A binder for this site on the RNA polymerase sigma-70 factor from Pedobacter has to satisfy two kinds of chemistry at once. The target's helices present aromatic and aliphatic side chains, which favor burial, right beside glutamates and arginines, which need water or a polar partner. Covering the first group without stranding the second is the task of a three-helix, 65-residue minibinder.

Target sequence: MELFTDDRHAAQELKDGNVEALGYFYRLYERQLYHFLYAYCRDQDLAEEMIQCTFIKVWEKRTHLDLSKSAKNWIYTMAKNLLIDSLRQTKRQEKIWSLHPVIPEQDDSTHNQIIYADYQRMISSVLMKLPKRNQEVFDLSRGQQFSNKEIADQLNISIKAVEKHLTKTLRFLRGVLKNEQLLVFLILLNL

Starting binder: MSVIEKLRSFVKELKREVKNPRIRERLQRLYKMIDEIKDREASEEVIEFLLSLVRRLLKSIRRRR

Predicted complex (target, then binder):
């Protein structure tokens, strides 16, 4: 796999269909793009939606990338346009909503909560098989959202030791969880 | 089964469970993207990218009623 060190090389590879280049641009620009979008719309959920839509569309439209111009600017322009289109659609939906009251199209959040609770119980039972120190570090990190520095201070160990414990825990879980359970575990733990 | 194939299966199942049409459309586009790249050897960076997109979708599902 190639390591990308500049946008021009990565843009060429993205245009040529190298998915690693998409990962590069996502890692490099996702956070700052989120803040840009959030500053404009002040809606966390919408800004997160636009990030997803942007990078999917970047992949879909990768062959249209103009290598003589900034890929960063192209991605930002795409994100801005998607946000503007979404805000216009939301404005129209709110107007229709006020004129024709309907039950909102809401996901069945109770059903989704039951699904997540079942996965959380399963993940908890697997985590109990780990050594106690790994469980402590894991719970502080993912359960209570402490930084590695805060965990190190609380447990009186080095930050590097915290990182090693977390790496071992993740490696153990990858070895034990062999299907969509691993994916749910990774997703829930980062939430 | 590769991590990407597992991600594809998870997104497919999630699409089956979600009724909100806006979220279903996002799931469908994410599914198509994952399906297009499923047979490629993927770095940890690509896997983390895909996981991040799925996480954003799950947050949206929990927040929208």
């Amino acid at each position: 796999m190639e390591l990308f060190t500049d946008d021009r090389h990565a843009a060429q590879e993205l245009k040529d269909g190298n998915v690693e280049a998409l990962g590069y641009f996502y890692r490099l620009y996702e956070r700052q793009l989120y803040h840009f979008l959030y500053a404009y719309c002040r809606d966390q959920d919408l800004a997160e939606e636009m990030i997803q839509c942007t990078f999917i569309k970047v992949w879909e439209k990768r062959t249209h990338l103009d290598l003589s111009k900034s890929a960063k600017n192209w991605i930002y322009t795409m994100a801005k346009n998607l946000l503007i289109d979404s805000l216009r659609q939301t404005k129209r939906q709110e107007k229709i909503w006020s004129l024709h009251p309907v039950i909102p199209e809401q996901d069945d959040s109770t059903h989704n909560q039951i699904i997540y609770a079942d996965y959380q119980r399963m993940i908890s039972s697997v985590l109990m098989k780990l050594p106690k120190r790994n469980q402590e570090v894991f719970d502080l990190s993912r359960g209570q959202q402490f930084s590695n520095k805060e965990i190190a201070d609380q447990l009186n160990i080095s930050i590097k030791a915290v990182e090693k414990h977390l790496t071992k825990t993740l490696r153990f879980l990858r070895g034990v969880l062999k299907n969509e359970q691993l994916l749910v575990f990774l997703i829930l733990l980062n939430l | 089964m590769s991590v990407i194939e597992k991600l594809r299966s998870f997104v497919k199942e999630l699409k089956r469970e979600v009724k909100n049409p806006r979220i279903r459309e996002r799931l469908q586009r994410l599914y198509k993207m994952i399906d297009e790249i499923k047979d490629r050897e993927a770095s940890e960076e690509v896997i983390e990218f895909l996981l991040s997109l799925v996480r954003r979708l799950l947050k949206s599902i929990r927040r929208r009623r």

Every structure and binding effect here comes from computation, not experiment. Each candidate adds mutations to the best design so far, called the reference, and is compared with it. Mutated residues are always the binder's, and the residues they touch are the target's.

The first candidate is Glu41→Pro + Arg56→Thr. Glu41, in a loop, grazes Glu20, while Arg56 in helix 3 hydrogen-bonds to Tyr26, touches Ile51 and forms a salt bridge with Glu30. It scores above the starting design and becomes the reference. Pro41 still only grazes Glu20, but the binder shifts, Thr56 settles against Glu48 and Gln52, and the binder's Leu53 backbone gains a hydrogen bond to Gln52. A shorter side chain may let this helix sit more comfortably.

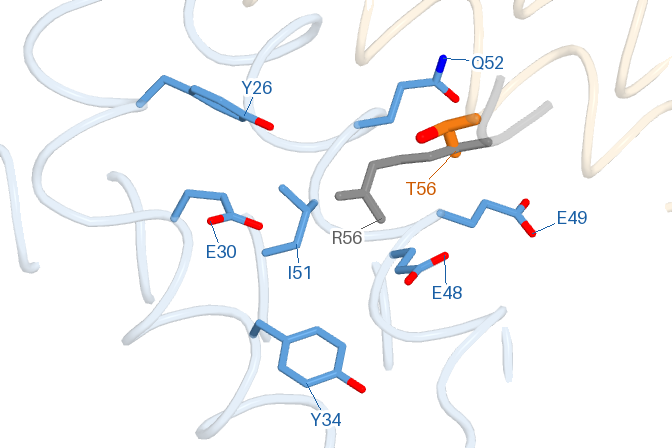
Arg56→Thr near the target's Tyr26, Glu30, Glu48 and Gln52, with the old side chain gray, the new one orange and target residues blue. These views use one predicted model apiece and draw its polar contacts as dashes; the text goes by what most predictions agree on, which may be fewer bonds.

Next comes Ile37→Val + Arg40→Gln. Ile37 in helix 2 lies against Val19 and Trp59, and Arg40, in the following loop, hydrogen-bonds to the Gly17 backbone. Computed binding goes up, and both mutations are carried forward. Val37 keeps the same partners, while Gln40 bonds to the backbones of both Gly17 and Val19. An amide can donate and accept hydrogen bonds, which plausibly suits exposed backbone.

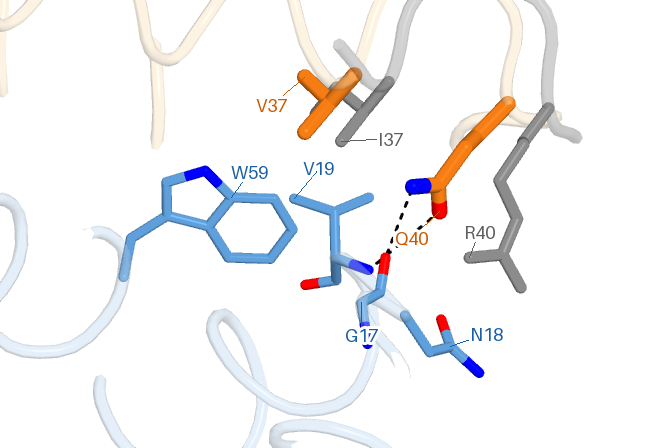
Ile37→Val and Arg40→Gln beside the target's Gly17, Val19 and Trp59.

In Lys6→Met + Lys19→Arg + Glu36→Lys, the original lysines hydrogen-bond to Asn179 and touch Asp108 and His111, respectively. Glu36 hydrogen-bonds to Trp59 and pairs with Arg62. The combination is predicted to be deleterious. Met6 trades its hydrogen bond for contact with Leu183, Arg19 loses His111, and Lys36 brings a positive charge close to Arg62, a likely source of repulsion.

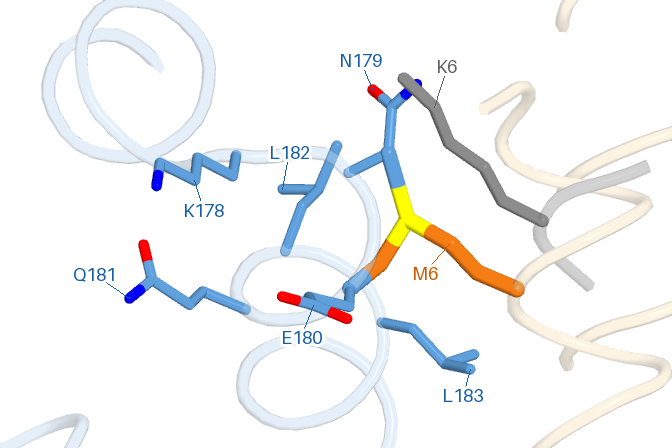
Lys6→Met with the target's Asn179 and Leu183.

Leu30→Arg + Met33→Phe alters the hydrophobic face of helix 2, where both residues touch Ile56 and Met33 also reaches Leu22 and Trp59. This candidate scores far below the reference. Arg30 finds a salt bridge with Glu49 and Phe33 adds Val19, but the binder moves and its Arg26 and Leu53 lose their hydrogen bonds to Gln52. The patch may not tolerate the added bulk and charge.

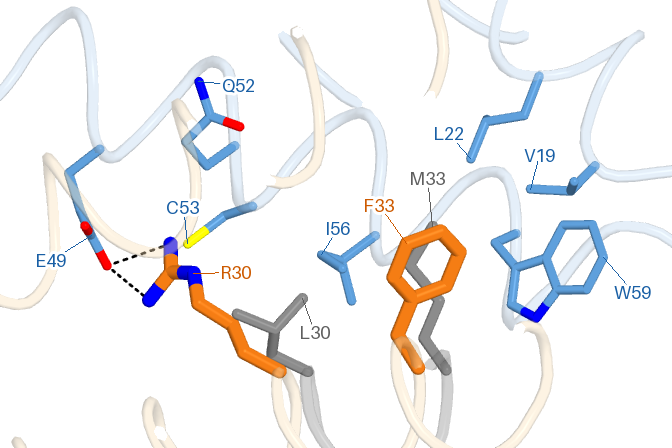
Leu30→Arg and Met33→Phe among the target's Leu22, Glu49, Ile56 and Trp59.

Lys19→Ile + Leu30→Ile replaces a loop lysine touching Asp108 and His111 and the leucine on Ile56. The pair is predicted to be neutral, so the reference stays. Both isoleucines keep the old partners, and the Ile19 backbone bonds to Asn112. Elsewhere, new hydrophobic contacts with Leu183 and Ile56 may offset lost hydrogen bonds to Gln52 and Tyr26.

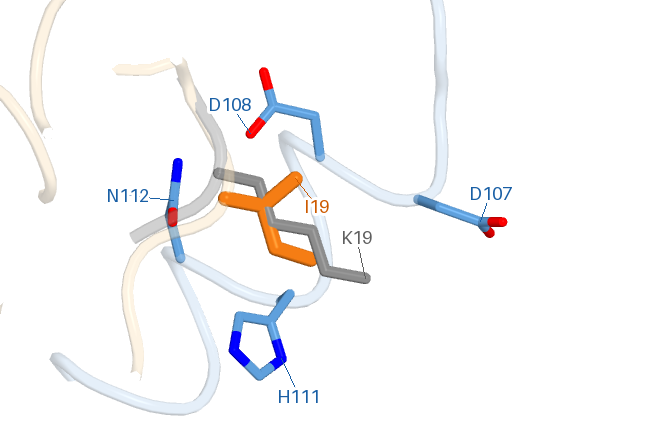
Lys19→Ile near the target's Asp108, His111 and Asn112.

Glu36→Leu + Glu45→Asp + Arg65→Gln changes the glutamate that engages Trp59 and Arg62, the helix 3 glutamate paired with Arg27, and a terminal arginine that brushes Ser109. Computed binding goes down sharply. No reliable bound arrangement emerges, so there are no new contacts to interpret, although disturbing both acidic residues together is a plausible cause.

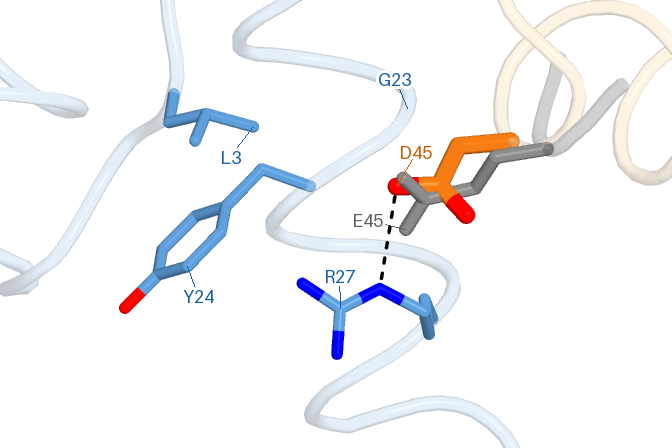
Glu45→Asp with the target's Gly23, Tyr24 and Arg27.

Phe10→Tyr + Ser43→Glu + Arg55→Leu follows. Phe10 in helix 1 nestles among Tyr119, Val184 and Ile187; Ser43 hydrogen-bonds to Glu20; Arg55 lies along Ile187 and bonds to Asn190. The candidate scores below the reference. In the shifted complex, Tyr10 touches only Leu183, Leu55 takes over Tyr119 and Val184, and Glu43 faces the like charge of Glu20. Any of these could contribute.

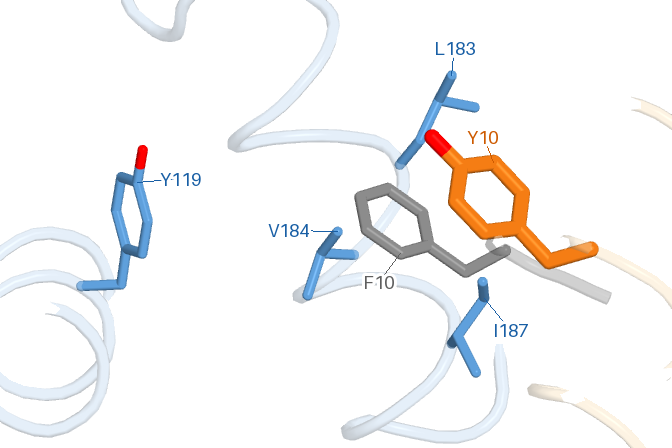
Phe10→Tyr with the target's Tyr119, Leu183, Val184 and Ile187.

Arg55→Ile + Lys59→Ala removes that same arginine from Ile187 and Asn190, along with a lysine that pairs with Glu48. The effect is predicted to be deleterious. Ile55 moves to Tyr119 and Val184, the binder's Phe10 loses Val184, and Ala59 has no lasting partner. The new hydrophobic contact apparently fails to repay the lost polar ones.

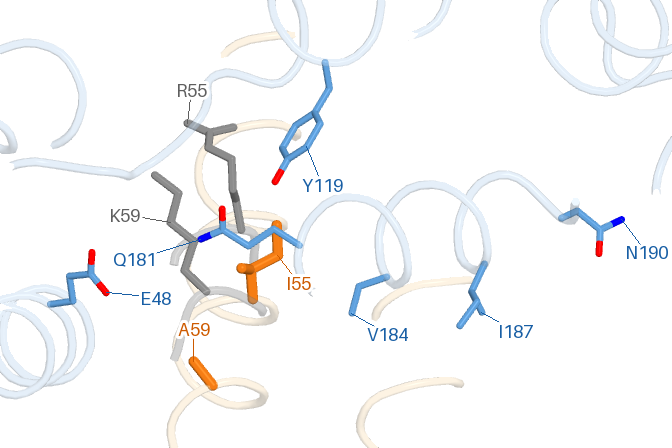
Arg55→Ile and Lys59→Ala with the target's Glu48, Tyr119, Val184 and Asn190.

With Arg26→His + Ala42→Gly + Glu45→Asp, the starting points are a helix 2 arginine that bonds to Glu49 and Gln52, an alanine skimming Glu20, and the partner of Arg27. Computed binding goes down a long way. Asp45 keeps the salt bridge and Gly42 still skims Glu20, but His26 hardly reaches its neighbors. Histidine is shorter and mostly uncharged, making it a likely contributor, though Asp45 also lies less closely against Arg27.

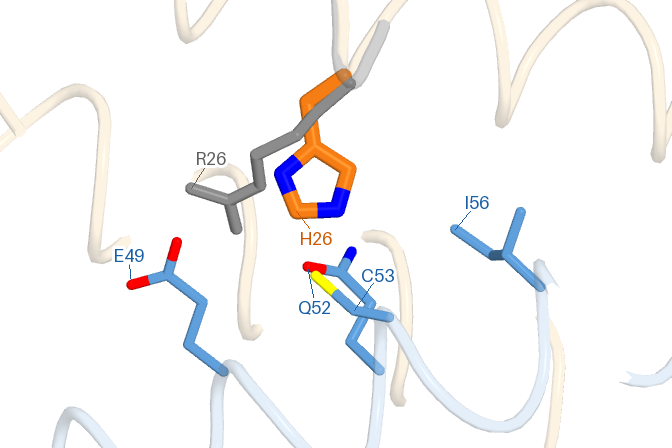
Arg26→His facing the target's Glu49, Gln52 and Cys53.

Arg29→Tyr + Arg55→Ala replaces the helix 2 arginine paired with Glu60 and the arginine that reaches Asn190. It scores far below the reference. The binder shifts, Tyr29 rests on Ile56 and Glu60 with no charge to offer, and Ala55 makes no persistent contact. Both lost polar interactions probably matter.

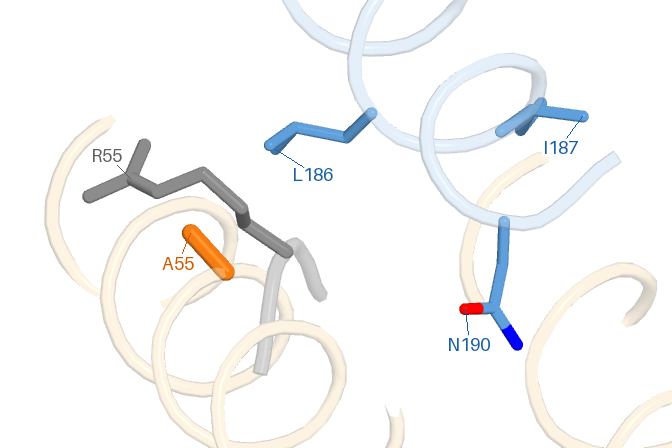
Arg55→Ala near the target's Ile187 and Asn190.

In Asn20→Ser + Arg29→Glu + Arg62→Lys, the binder's Asn20 lightly touches Asp108 and Asn112, its Arg29 pairs with Glu60, and its Arg62 leans on Tyr116. The set is predicted to be strongly deleterious. Ser20 remains marginal, and Lys62 holds Tyr116 and adds a backbone hydrogen bond. Suspicion therefore falls on Glu29, which loses the salt bridge and only brushes Ile56.

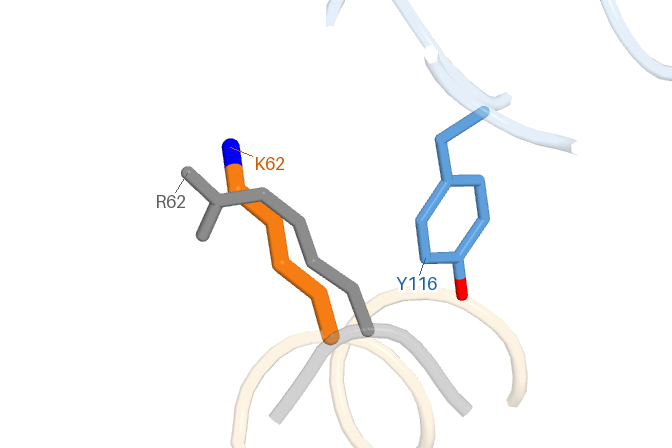
Arg62→Lys against the target's Tyr116.

Arg29→Glu + Arg64→Lys puts the same reversal opposite Glu60 and changes a tail arginine that pairs with Glu105 and touches Ser109. Computed binding goes down steeply. Glu29 now sits near the like charge of Glu60, and Lys64 merely skims Glu49. Large losses with each replacement of Arg29 suggest that its positive charge matters, although it never changes alone.

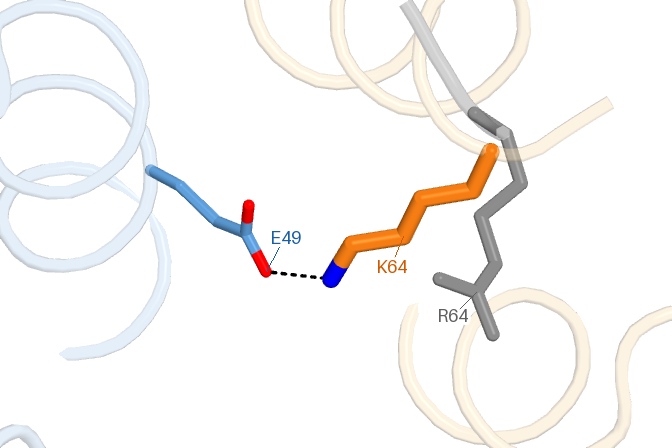
Arg64→Lys near the target's Glu49, with the old binder overlaid on the new pose.

Val3→Gly + Phe10→His + Ile23→Tyr involves a valine with no regular target partner, the phenylalanine among Tyr119, Val184 and Ile187, and an isoleucine that grazes Asn112. This one scores below the reference. The binder shifts, and none of the new residues holds a steady contact. Histidine is probably too polar for that hydrophobic patch, and glycine may also loosen helix 1.

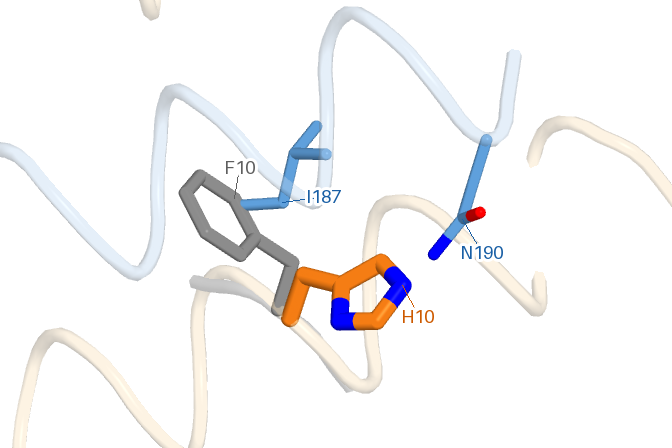
Phe10→His near the target's Ile187 and Asn190, with the old binder overlaid on the new pose.

Leu30→Ile + Gln40→Ser + Leu51→Met changes the residues that meet Ile56, the Gly17 and Val19 backbones, and Ile187, respectively. It is predicted to be highly deleterious. Ile30 keeps Ile56, but Ser40 loses its grip on the target and Met51 only brushes Leu183 and Ile187. Since Ile30 also appears in a neutral candidate, the other two are the likelier causes.

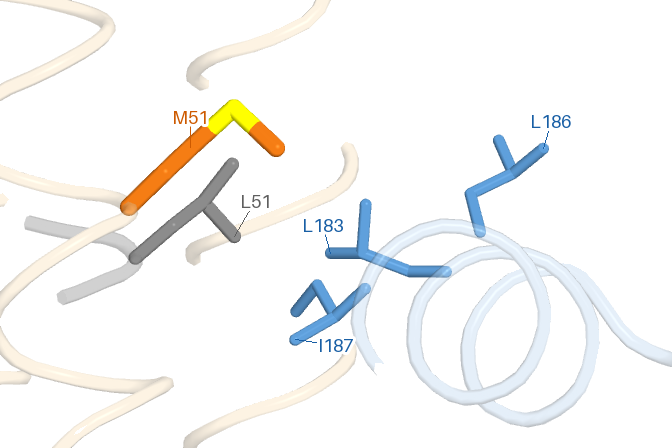
Leu51→Met beside the target's Leu183 and Ile187.

Phe49→Val + Leu58→Ile works on helix 3, where Phe49 touches Leu22, Tyr26 and Phe55, and Leu58 touches Ile187 and Leu188. Computed binding is essentially unchanged, and the reference stands. The binder shifts, with Val49 retaining only Tyr26 and Ile58 only Leu188. The contacts do not explain why so little is lost, but the ring at 49 seems dispensable.

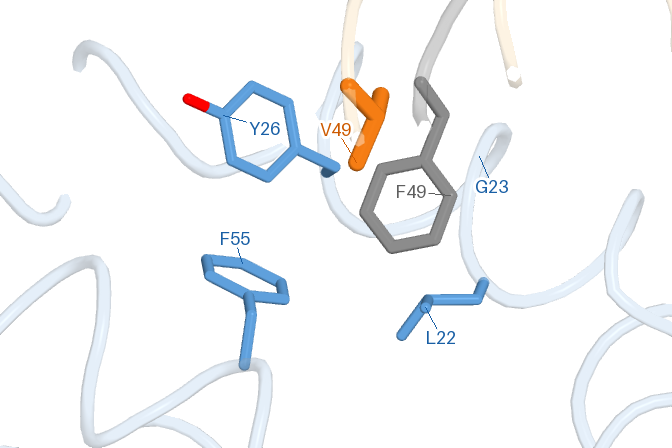
Phe49→Val with the target's Leu22, Tyr26 and Phe55.

Glu36→Tyr + Glu45→Arg + Phe49→Leu replaces the partner of Trp59 and Arg62, the partner of Arg27, and the ring beside Tyr26. The candidate scores below the reference. Tyr36 touches Trp59 without a hydrogen bond, Arg45 pairs with Glu2 but crowds the like-charged Arg27, and Leu49 keeps Leu22 and Tyr26. Given that valine is tolerated at 49, losing the acids probably costs more.

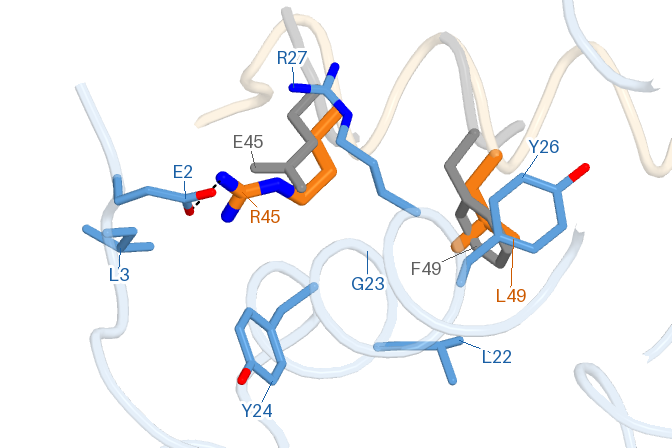
Glu45→Arg and Phe49→Leu near the target's Glu2, Leu22, Tyr26 and Arg27.

Phe10→Ser + Met33→Lys takes the ring from Tyr119, Val184 and Ile187 and the methionine from Leu22, Ile56 and Trp59. Computed binding goes down drastically. The binder cannot be placed with confidence, perhaps because both hydrophobic patches now face polar side chains.

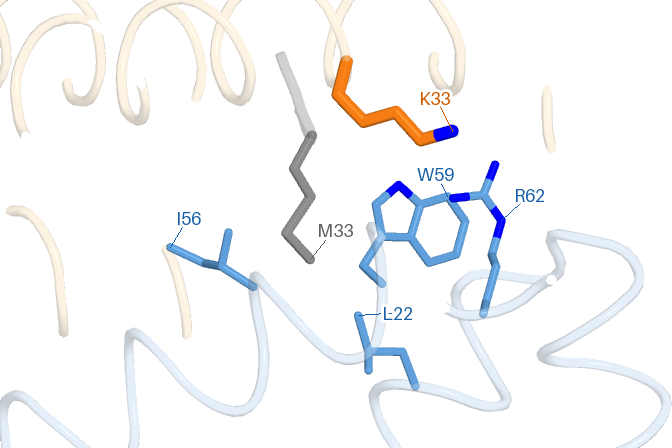
Met33→Lys with the target's Leu22, Ile56 and Trp59, the variant overlaid on the earlier design's pose.

In Glu36→Asp + Phe49→Ala + Ser60→Met, Glu36 starts out bonded to Trp59 and Arg62, Phe49 touches Leu22, Tyr26 and Phe55, and Ser60 in helix 3 has no stable partner. The combination is predicted to be beneficial and becomes the reference. Asp36 keeps the Trp59 hydrogen bond without the salt bridge, Ala49 touches Tyr26, and Met60 reaches Glu49. Less bulk at 49 may let the binder reseat, but no single mutation can claim the gain.

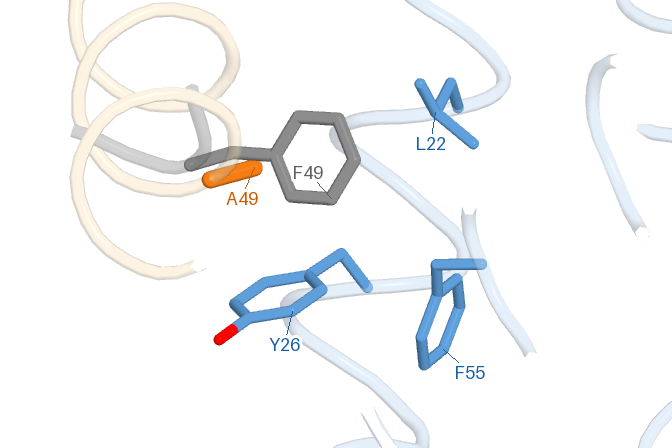
Phe49→Ala with the target's Leu22, Tyr26 and Phe55.

That design is the best overall. It carries Glu36→Asp + Ile37→Val + Arg40→Gln + Glu41→Pro + Phe49→Ala + Arg56→Thr + Ser60→Met, scores far above the starting design, and has a confidently predicted interface.

Final binder: MSVIEKLRSFVKELKREVKNPRIRERLQRLYKMIDDVKDQPASEEVIEALLSLVRTLLKMIRRRR

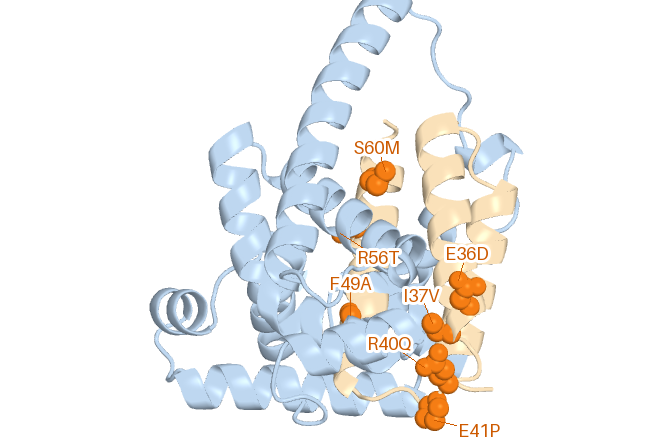
The final complex, with the target pale blue, the binder pale orange and side chains that differ from the start as orange spheres.

The predictions favor a binder that covers both hydrophobic patches, with the caveat that every mutation is tested in company. Its Phe10, Leu51 and Leu58 meet the region around the target's Ile187, while its Leu30, Met33 and Val37 cover the surface formed by the target's Val19, Leu22, Ile56 and Trp59. Around these, the favored polar partners are the binder's Arg26 for the target's Gln52, Arg29 for Glu60, Glu45 for Arg27 and Arg55 for Asn190. Binder position 36 prefers an acid that hydrogen-bonds to Trp59, and position 40 a glutamine that reaches the target's backbone. Small side chains do well at 49 and 56, and methionine fits at 60.

The changes to avoid, on these predictions, are polar residues at binder position 10, charge or extra bulk at 30 and 33, hydrophobic replacements for Arg55, and like charges facing the target's Glu20, Arg27, Glu60 or Arg62.